# Mutating a nanobody against a PH domain-containing protein

The target is a PH domain-containing protein from Pseudomonadota.

Target sequence: MPFDFKNATKTELKTEYDRIAKDMGDDQFFTKKELNFLPEVLGEGEQVLAFTSGLMDGNTWLITLTDRRIIFLDKGMVFGLKQSSISLDKVNAVSGETGIIFGSIKIEDGATQREIRNVLKKTVVKFVNKVRDALEARKSPASTNPGPAADVVSMLERLAALKTSGALTDAEFEMQKAKLLAG

Starting nanobody, numbered sequentially along the chain: QVQLVESGGGLVQAGGSLRLSCAASGAGSRLDATTWFRQAPGKEREFVAAVIGGGDRTTYLPSVKGRFTISRDNAKNTVYLQMSSLKPEDTAVYYCGGQTSSSSSSNDEIQYWGQGTQVTVSS

The predicted pose of the binder on its target:
């Protein structure tokens, strides 16, 4: 089930962001400032997929991949957060280079190139791959969406497995089942 | 020109602590990153820890994470490596290396190297 990044409580949000950061191999992405500010930047239903960070223009920037765009937040600002974004539909290229200690990530949107330097190299390949995966998912959303009946059966089987495993209570299972069948 | 001078090495018993310093001198240069490396006899030089930007981002060799802390004093243009819970396998010559924004050819190109400081951890 998609996580509600826009409307989650701060505790829920921190837990989910820590999970994503752990997947990237780094845990130095956030302060209270970024945790408070990211939900205001995100649109309704927007899904955060990955994080990385590095130097751009002499400051540390947080780079956030979502299912819609790449968001750049300048962590060096004393008040407020300078931000910009590139829609995934406008991304022409993403590449990463790694050395012994650090790497860099370049993101091109046809008009500009943004280079983030001194990126922790563990995150470079993972971030680039996640961007590529997100770009690919946007190209073929219909091919991964089987017919409505087959999709519902698959989801019901998954829900039943979660109930059997103890991951869902009977009440939670019945609630989710009712939602799937209603819709 | 930026010059890097390490200090703080010495002999210490296992479980002990040392603080290494890497003082940068030379007018006008801001280091984008300062990195500690170490090299034991007969082994390749290996990355230990780095501090990036204004000191807000750090990274560590996994075997030293939790035991070593890198930090930057921007006013003194000095980077410290606080080493705690030292083990005999930490014995090495420790070098600091520096990168500036004037470097243009590689992410990891170290433009300035110190002379090294010996750390010996006895069992």
């Amino acid at each position: 089930m998609p996580f509600d990044f826009k409307n989650a409580t701060k505790t829920e949000l921190k837990t989910e962001y820590d999970r994503i950061a752990k997947d990237m191999g780094d845990d130095q992405f956030f302060t209270k400032k970024e945790l408070n500010f990211l939900p205001e930047v995100l649109g309704e239903g927007e899904q955060v997929l990955a994080f990385t960070s590095g130097l751009m223009d002499g400051n540390t920037w947080l780079i956030t991949l979502t299912d819609r765009r790449i968001i750049f937040l300048d962590k060096g600002m004393v008040f407020g957060l300078k931000q910009s974004s590139i829609s995934l539909d406008k991304v022409n290229a993403v590449s990463g280079e790694t050395g012994i200690i650090f790497g860099s990530i370049k993101i091109e949107d046809g008009a500009t190139q943004r280079e983030i330097r001194n990126v922790l190299k563990k995150t470079v390949v993972k971030f680039v791959n996640k961007v590529r995966d997100a770009l690919e998912a946007r190209k073929s959303p219909a091919s991964t969406n089987p017919g409505p009946a087959a999709d519902v059966v698959s989801m019901l089987e998954r829900l039943a497995a979660l109930k059997t495993s103890g991951a869902l209570t009977d009440a939670e299972f019945e609630m989710q089942k009712a939602k799937l069948l209603a819709g | 020109q930026v010059q890097l001078v390490e200090s703080g090495g010495g002999l210490v018993q296992a479980g002990g602590s040392l603080r290494l310093s890497c003082a940068a001198s030379g007018a006008g240069s801001r280091l984008d990153a300062t990195t500690w490396f170490r090299q034991a006899p007969g082994k390749e030089r290996e990355f230990v820890a780095a501090v990036i930007g204004g000191g807000d981002r750090t990274t560590y060799l996994p075997s030293v994470k939790g035991r070593f802390t890198i930090s930057r004093d921007n006013a003194k243009n000095t980077v410290y490596l606080q080493m705690s819970s030292l083990k005999p396998e930490d014995t090495a010559v420790y070098y600091c290396g520096g990168q500036t924004s004037s470097s243009s050819s590689s992410n990891d190109e170290i433009q300035y190297w110190g002379q090294g400081t010996q750390v010996t951890v006895s069992s």

All structures and binding outcomes here are computational predictions, and none has been measured.

## Step 1: p.Ile52Leu, p.Asp56Leu and p.Arg57Tyr

All three positions are in the binder's CDR2. Ile52 rests against target Leu55 and Phe102, Asp56 hydrogen-bonds to target Thr60, and Arg57 bonds to target Ser53 and the backbone of Asn118.

If these mutations are made, binding is likely to be poorer. The variant cannot be placed reliably on the target. Losing the polar side chains may matter, but no single mutation can be blamed. The starting design remains the current lead.

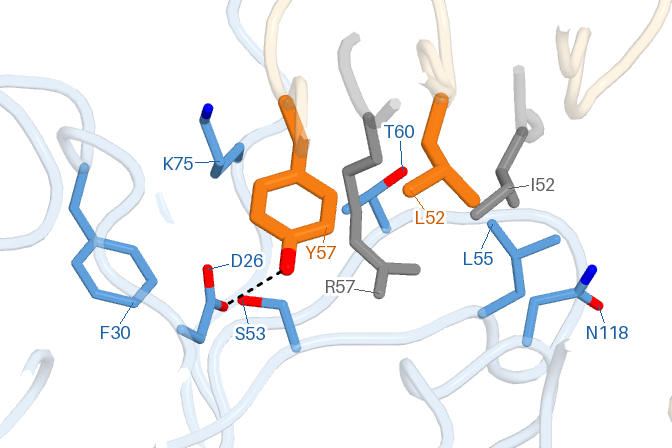
Close-up of p.Arg57Tyr and p.Ile52Leu near target Ser53, Leu55, Thr60 and Asn118, with old side chains gray, new ones orange and target residues blue. Only one of the repeated predictions is pictured each time, with dashes for its possible hydrogen bonds; a bond that most other predictions lack is treated as absent in the text.

## Step 2: p.Gln99Leu

Binder Gln99, in CDR3, lies against the ring of target Phe102.

When p.Gln99Leu is modeled, the complex is strongly destabilized, and no dependable binding geometry emerges. Leucine would seem a natural partner for an aromatic ring, so perhaps the glutamine's polar amide or unbranched stem matters here. Gln99 stays.

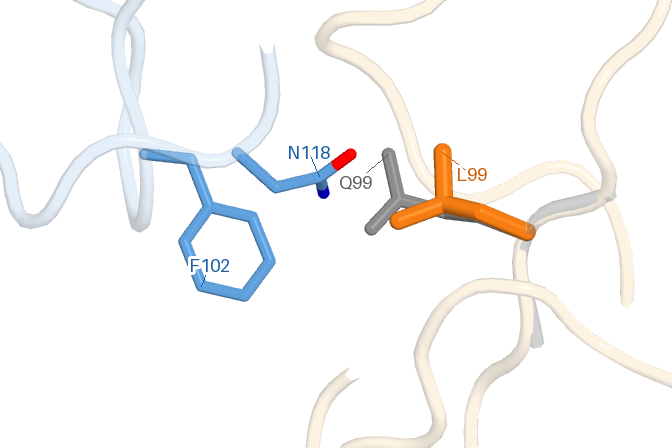
Close-up of p.Gln99Leu, laid onto the earlier design's pose, with target Phe102 and Asn118.

## Step 3: p.Thr35Ile

Binder Thr35, in CDR1, contacts target Ile101.

The p.Thr35Ile change seems to help predicted binding. Isoleucine reaches both target Ile101 and Phe102, and binder Gln99 gains a hydrogen bond to target Asn118. A fully nonpolar side chain probably suits this greasy pair better than one bearing a hydroxyl. This variant becomes the current lead.

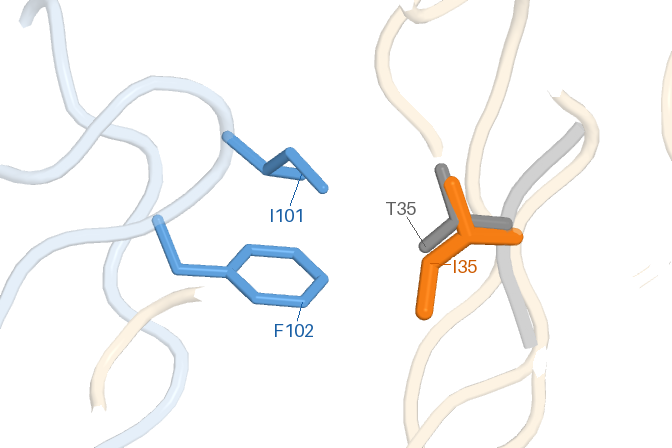
Close-up of p.Thr35Ile with target Ile101 and Phe102.

## Step 4: p.Arg57Leu, p.Asn107Gly and p.Asp108Glu

Binder Arg57 lies along target Ser53 and Gly54 and bonds to the Asn118 backbone. In CDR3, Asn107 touches target Phe102 and Gly103, while Asp108 hydrogen-bonds to the target backbone from Ile100 to Phe102.

For predicted binding, this combination is beneficial. Leu57 covers target Ser53, Gly54 and Thr60, Gly107 makes only glancing contact, and Glu108 preserves the backbone bonds. A nonpolar residue may fit the surface under position 57 better, though this step cannot apportion credit. All three mutations carry forward.

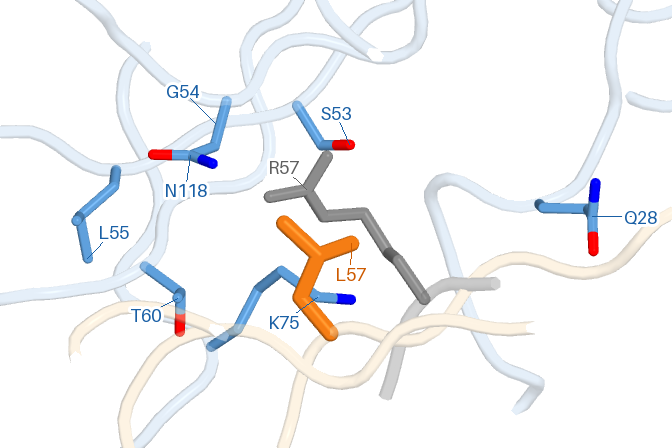
Close-up of p.Arg57Leu with target Ser53, Gly54, Thr60 and Asn118.

## Step 5: p.Ile52Trp, p.Gly53Thr and p.Thr59Tyr

In CDR2, Ile52 sits among target Leu55, Phe102 and Asn118, and Gly53 grazes target Leu55 and Thr60. Binder Thr59 bonds to target Gln28 and leans on Leu120.

Relative to the current lead, this variant is predicted to reduce binding sharply. Its position on the target is uncertain. Every mutation adds bulk, so crowding is plausible, though its source is unclear. None is kept.

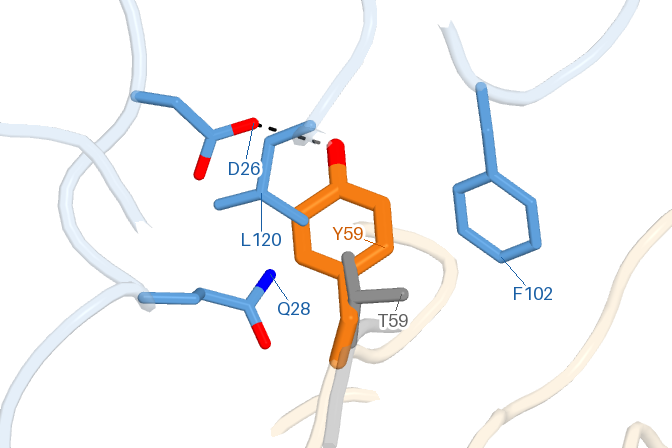
Close-up of p.Thr59Tyr with target Asp26, Gln28 and Leu120.

## Step 6: p.Gly53Ser, p.Asp56Tyr and p.Thr58Leu

Binder Asp56 bonds to target Thr60 and lies against Lys75. Its CDR2 neighbors contribute little: Gly53 skims target Leu55 and Thr60, and Thr58 skims target Gln28.

If these mutations are made, binding is likely to be much poorer. Binder Ser53 and Leu58 remain peripheral, while Tyr56 gives up the aspartate's contacts and only brushes target Thr31. That loss, or a changed loop shape once the glycine is gone, could be responsible. The current lead stands.

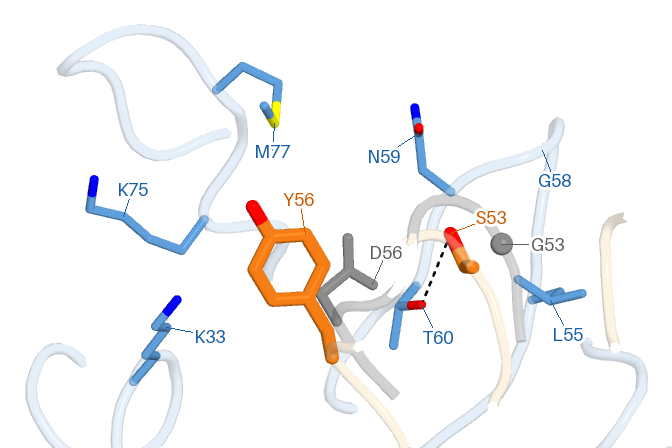
Close-up of p.Asp56Tyr and p.Gly53Ser with target Leu55, Thr60, Lys75 and Met77.

## Step 7: p.Ile52His, p.Asp56His and p.Glu108Leu

Binder Ile52 contacts target Leu55, Phe102 and Asn118. Binder Asp56 bonds to target Thr60, and Glu108 to the target backbone from Ile100 to Phe102.

When this trio is modeled, the complex is severely destabilized, with no trustworthy placement. Leucine's side chain cannot replace the glutamate's hydrogen bonds, which is one possible cause, but the histidines may contribute too. The variant is dropped.

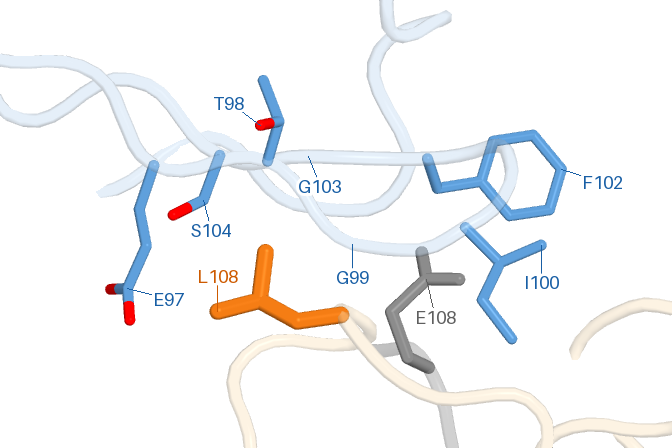
Close-up of p.Glu108Leu with target Gly99, Ile100 and Phe102.

## Step 8: p.Leu57Met

Binder Leu57 covers target Ser53, Gly54 and Thr60.

The p.Leu57Met change seems to hurt predicted binding. Methionine touches the same residues, so the contacts do not explain the difference. Its more flexible chain may cost more to hold in place. Leu57 stays.

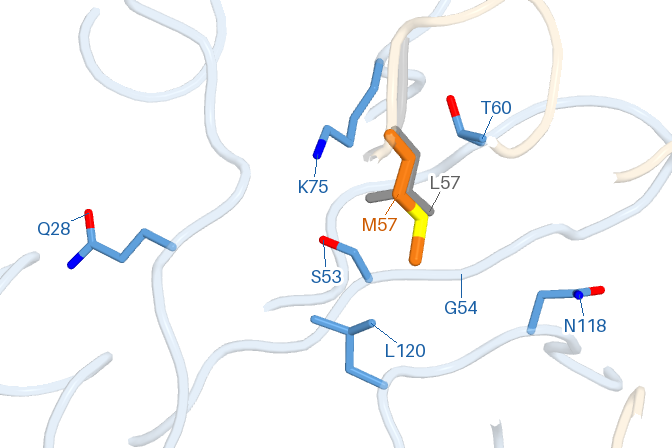
Close-up of p.Leu57Met with target Ser53, Gly54 and Thr60.

## Step 9: p.Ile52Leu and p.Glu108Tyr

Binder Ile52 nestles against target Leu55, Phe102 and Asn118, while Glu108 grips the backbone of the target's Ile100 to Phe102 stretch.

For predicted binding, the pair is harmful. Leu52 keeps the same partners, but Tyr108 loses the backbone bonds and merely skirts target Glu97, Gly99 and Ile100. That makes the missing carboxylate the likelier cause, although it is not tested alone. Neither mutation is retained.

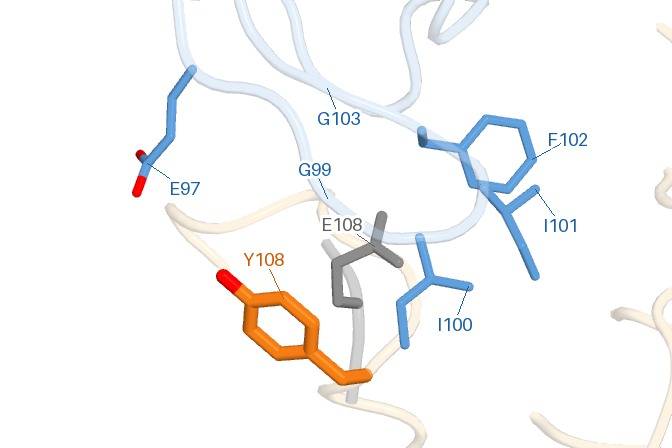
Close-up of p.Glu108Tyr with target Glu97, Gly99, Ile100, Ile101 and Phe102.

## Step 10: p.Asp56Tyr and p.Glu108Trp

Both binder acids accept hydrogen bonds, Asp56 from target Thr60 and Glu108 from the target's loop backbone around Ile101.

Compared with the current lead, this variant is expected to reduce binding. Tyr56 meets target Met77, and Trp108 spreads across target Gly99, Phe102 to Ser104, and Arg117. The new surface contact apparently does not repay the lost hydrogen bonds. Both acids stay.

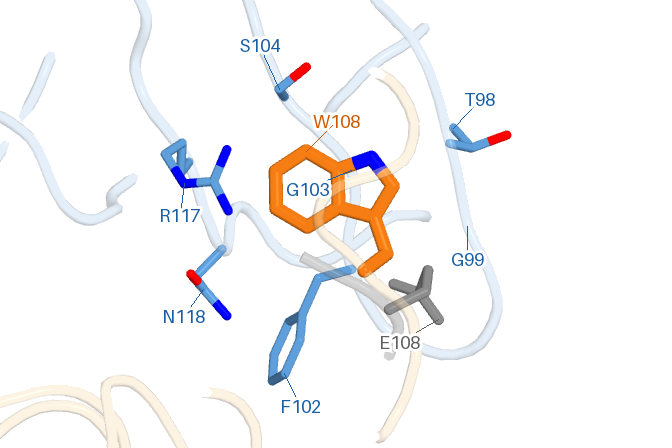
Close-up of p.Glu108Trp with target Gly99, Phe102, Gly103, Ser104 and Arg117.

## Step 11: p.Ile35Val and p.Ser106Thr

Binder Ile35 presses against target Phe102. Ser106, in CDR3, lightly touches target Phe102 to Ser104.

If both mutations are made, binding is likely to be better. Val35 only grazes target Ile101, and Thr106 has no consistent partner, so their own contacts do not explain the gain. Elsewhere, binder Ala33 meets target Phe102, and Glu109 takes over from Glu108 against target Gly99 and the Ile100 backbone. The benefit may come from this rearrangement. The pair joins the current lead.

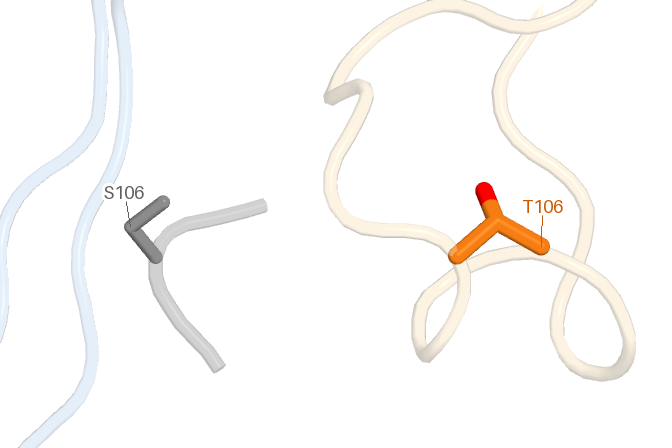
Close-up of p.Ser106Thr, with the old binder laid onto the new pose and no target residue close enough to draw.

## Step 12: p.Leu57Tyr

Binder Leu57 now sits against target Phe29, Phe30, Ser53 and Thr60.

When p.Leu57Tyr is modeled, the complex is destabilized. Tyrosine adds hydrogen bonds to the backbone of target Ser53 and Leu120 but loses Phe30. Extra bonds need not mean a better fit, and this site probably prefers leucine's compact, nonpolar shape. The current lead is unchanged.

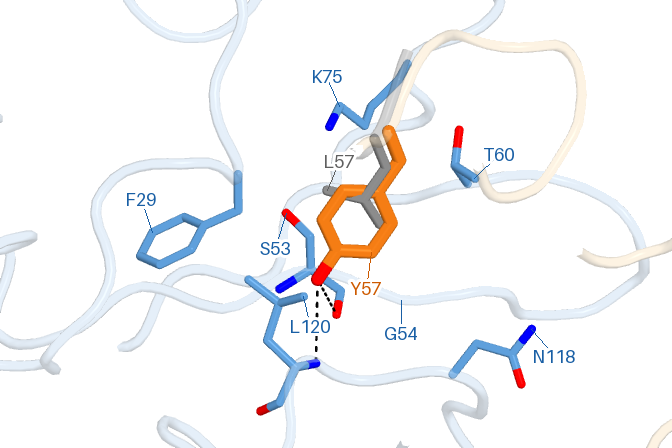
Close-up of p.Leu57Tyr with target Phe29, Ser53, Thr60 and Leu120.

## Step 13: p.Leu57Arg

This mutation restores the starting residue where binder Leu57 contacts target Phe29, Phe30, Ser53 and Thr60.

The p.Leu57Arg change seems to hurt predicted binding. Arginine recovers its bonds to target Ser53 and Asn118 but leaves both phenylalanines, and binder Lys65 ends up near the like-charged target Lys122. Nonpolar contact appears to be worth more here than those bonds, suggesting that leucine contributed to the gain in step 4. Leu57 is kept.

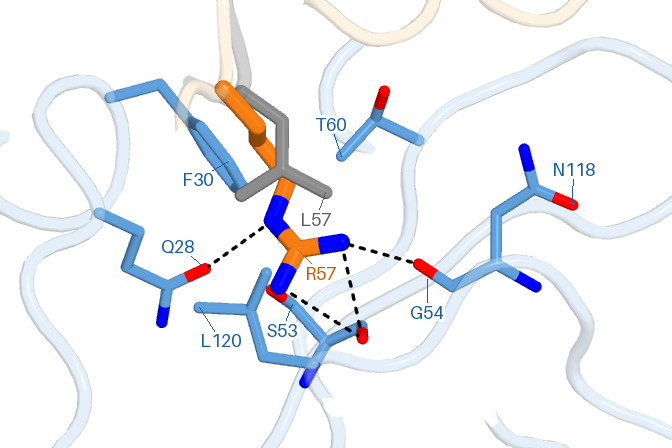
Close-up of p.Leu57Arg with target Phe30, Ser53, Thr60 and Asn118.

## Step 14: p.Gly53Leu, p.Leu57Arg and p.Gly107Asn

Binder Gly53 is in faint contact with target Leu55 and Thr60, and Leu57 lies against target Phe29, Phe30, Ser53 and Thr60. Binder Gly107 has no regular partner.

For predicted binding, this set is very harmful. Leu53 reaches target Leu55, Arg57 touches target Phe29 and bonds to Ser53, and Asn107 stays unengaged. The drop exceeds that of p.Leu57Arg alone, so at least one glycine may matter for loop shape. Nothing carries forward.

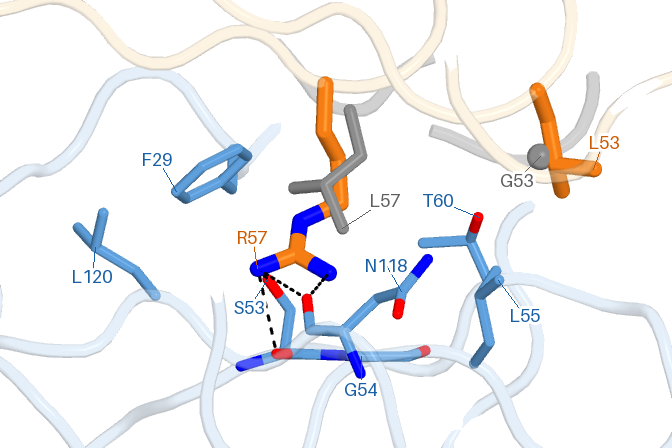
Close-up of p.Leu57Arg and p.Gly53Leu with target Phe29, Ser53, Leu55 and Thr60.

## Step 15: p.Ala33Trp

Binder Ala33, in CDR1, sits against target Phe102.

Relative to the current lead, p.Ala33Trp is predicted to reduce binding greatly. Tryptophan reaches target Phe102 and Asn118, but the nanobody shifts. Binder Gln99 loses its bond to target Asn118, and Glu108 replaces Glu109 at the target's Ile100 backbone. The ring is probably too large for this spot, and Ala33 stays.

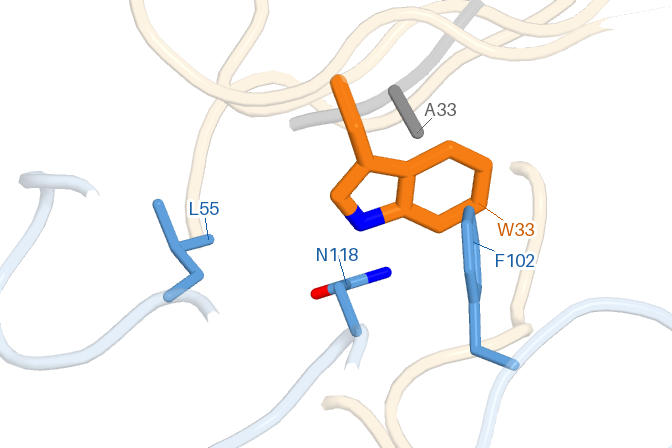
Close-up of p.Ala33Trp with target Leu55, Phe102 and Asn118.

## Step 16: p.Ile52Gln

Binder Ile52 contacts target Phe29, Leu55, Phe102 and Asn118.

If p.Ile52Gln is made, binding is likely to be comparable. Glutamine leaves target Phe29 and Leu55 but keeps Phe102 and hydrogen-bonds to Asn118, while binder Ala33 loses touch with target Phe102. The polar gains seem to offset the nonpolar losses. The current lead keeps Ile52.

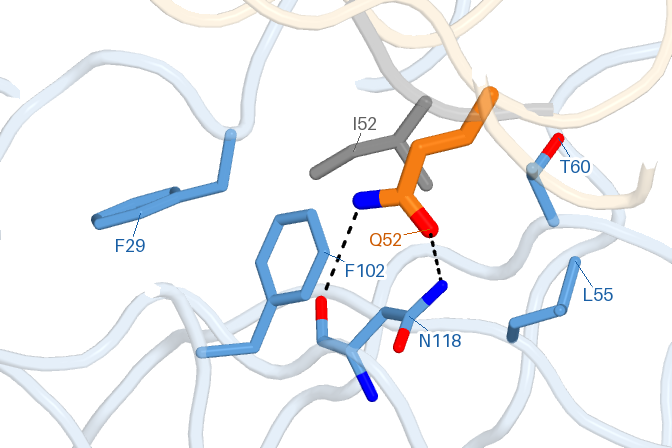
Close-up of p.Ile52Gln with target Phe29, Leu55, Phe102 and Asn118.

## The resulting design

The best design overall comes from step 11 and carries p.Thr35Val, p.Arg57Leu, p.Ser106Thr, p.Asn107Gly and p.Asp108Glu. It is predicted to bind far better than the start, with a confidently modeled interface.

Final sequence: QVQLVESGGGLVQAGGSLRLSCAASGAGSRLDATVWFRQAPGKEREFVAAVIGGGDLTTYLPSVKGRFTISRDNAKNTVYLQMSSLKPEDTAVYYCGGQTSSSSSTGEEIQYWGQGTQVTVSS

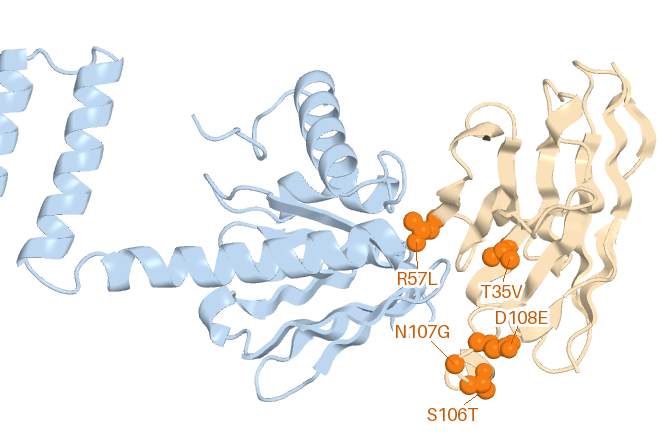
The whole final complex, with the target pale blue, the binder pale orange and side chains that differ from the start as orange spheres.

## What this target wants from a binder

The predictions favor nonpolar cover for target Ile101 and Phe102, supplied by framework Phe37 and Phe47 together with Ala33, Ala50 and Ile52. Binder position 35 does well with isoleucine or, alongside Thr106, valine, and position 52 tolerates glutamine. Over target Phe29, Phe30, Ser53 and Thr60, leucine at binder position 57 outperforms methionine, tyrosine and arginine.

They also favor a CDR3 carboxylate facing the target backbone from Ile100 to Phe102, a role played by Glu109 in the final model. Binder Gln99 bonds to target Asn118, and Asp56 to target Thr60 despite the nearby like charge of target Glu34. Binder Asp32 forms a salt bridge with target Arg117, and Lys65 pairs with target Asp26 and Asp27, though neither binder position is mutated here.

The clearest changes to avoid are tryptophan at binder position 33 and leucine at 99. Replacing Gly53 or Asp56, or removing the acid at 108, also looks unfavorable in the models, although that evidence comes only from combined mutations.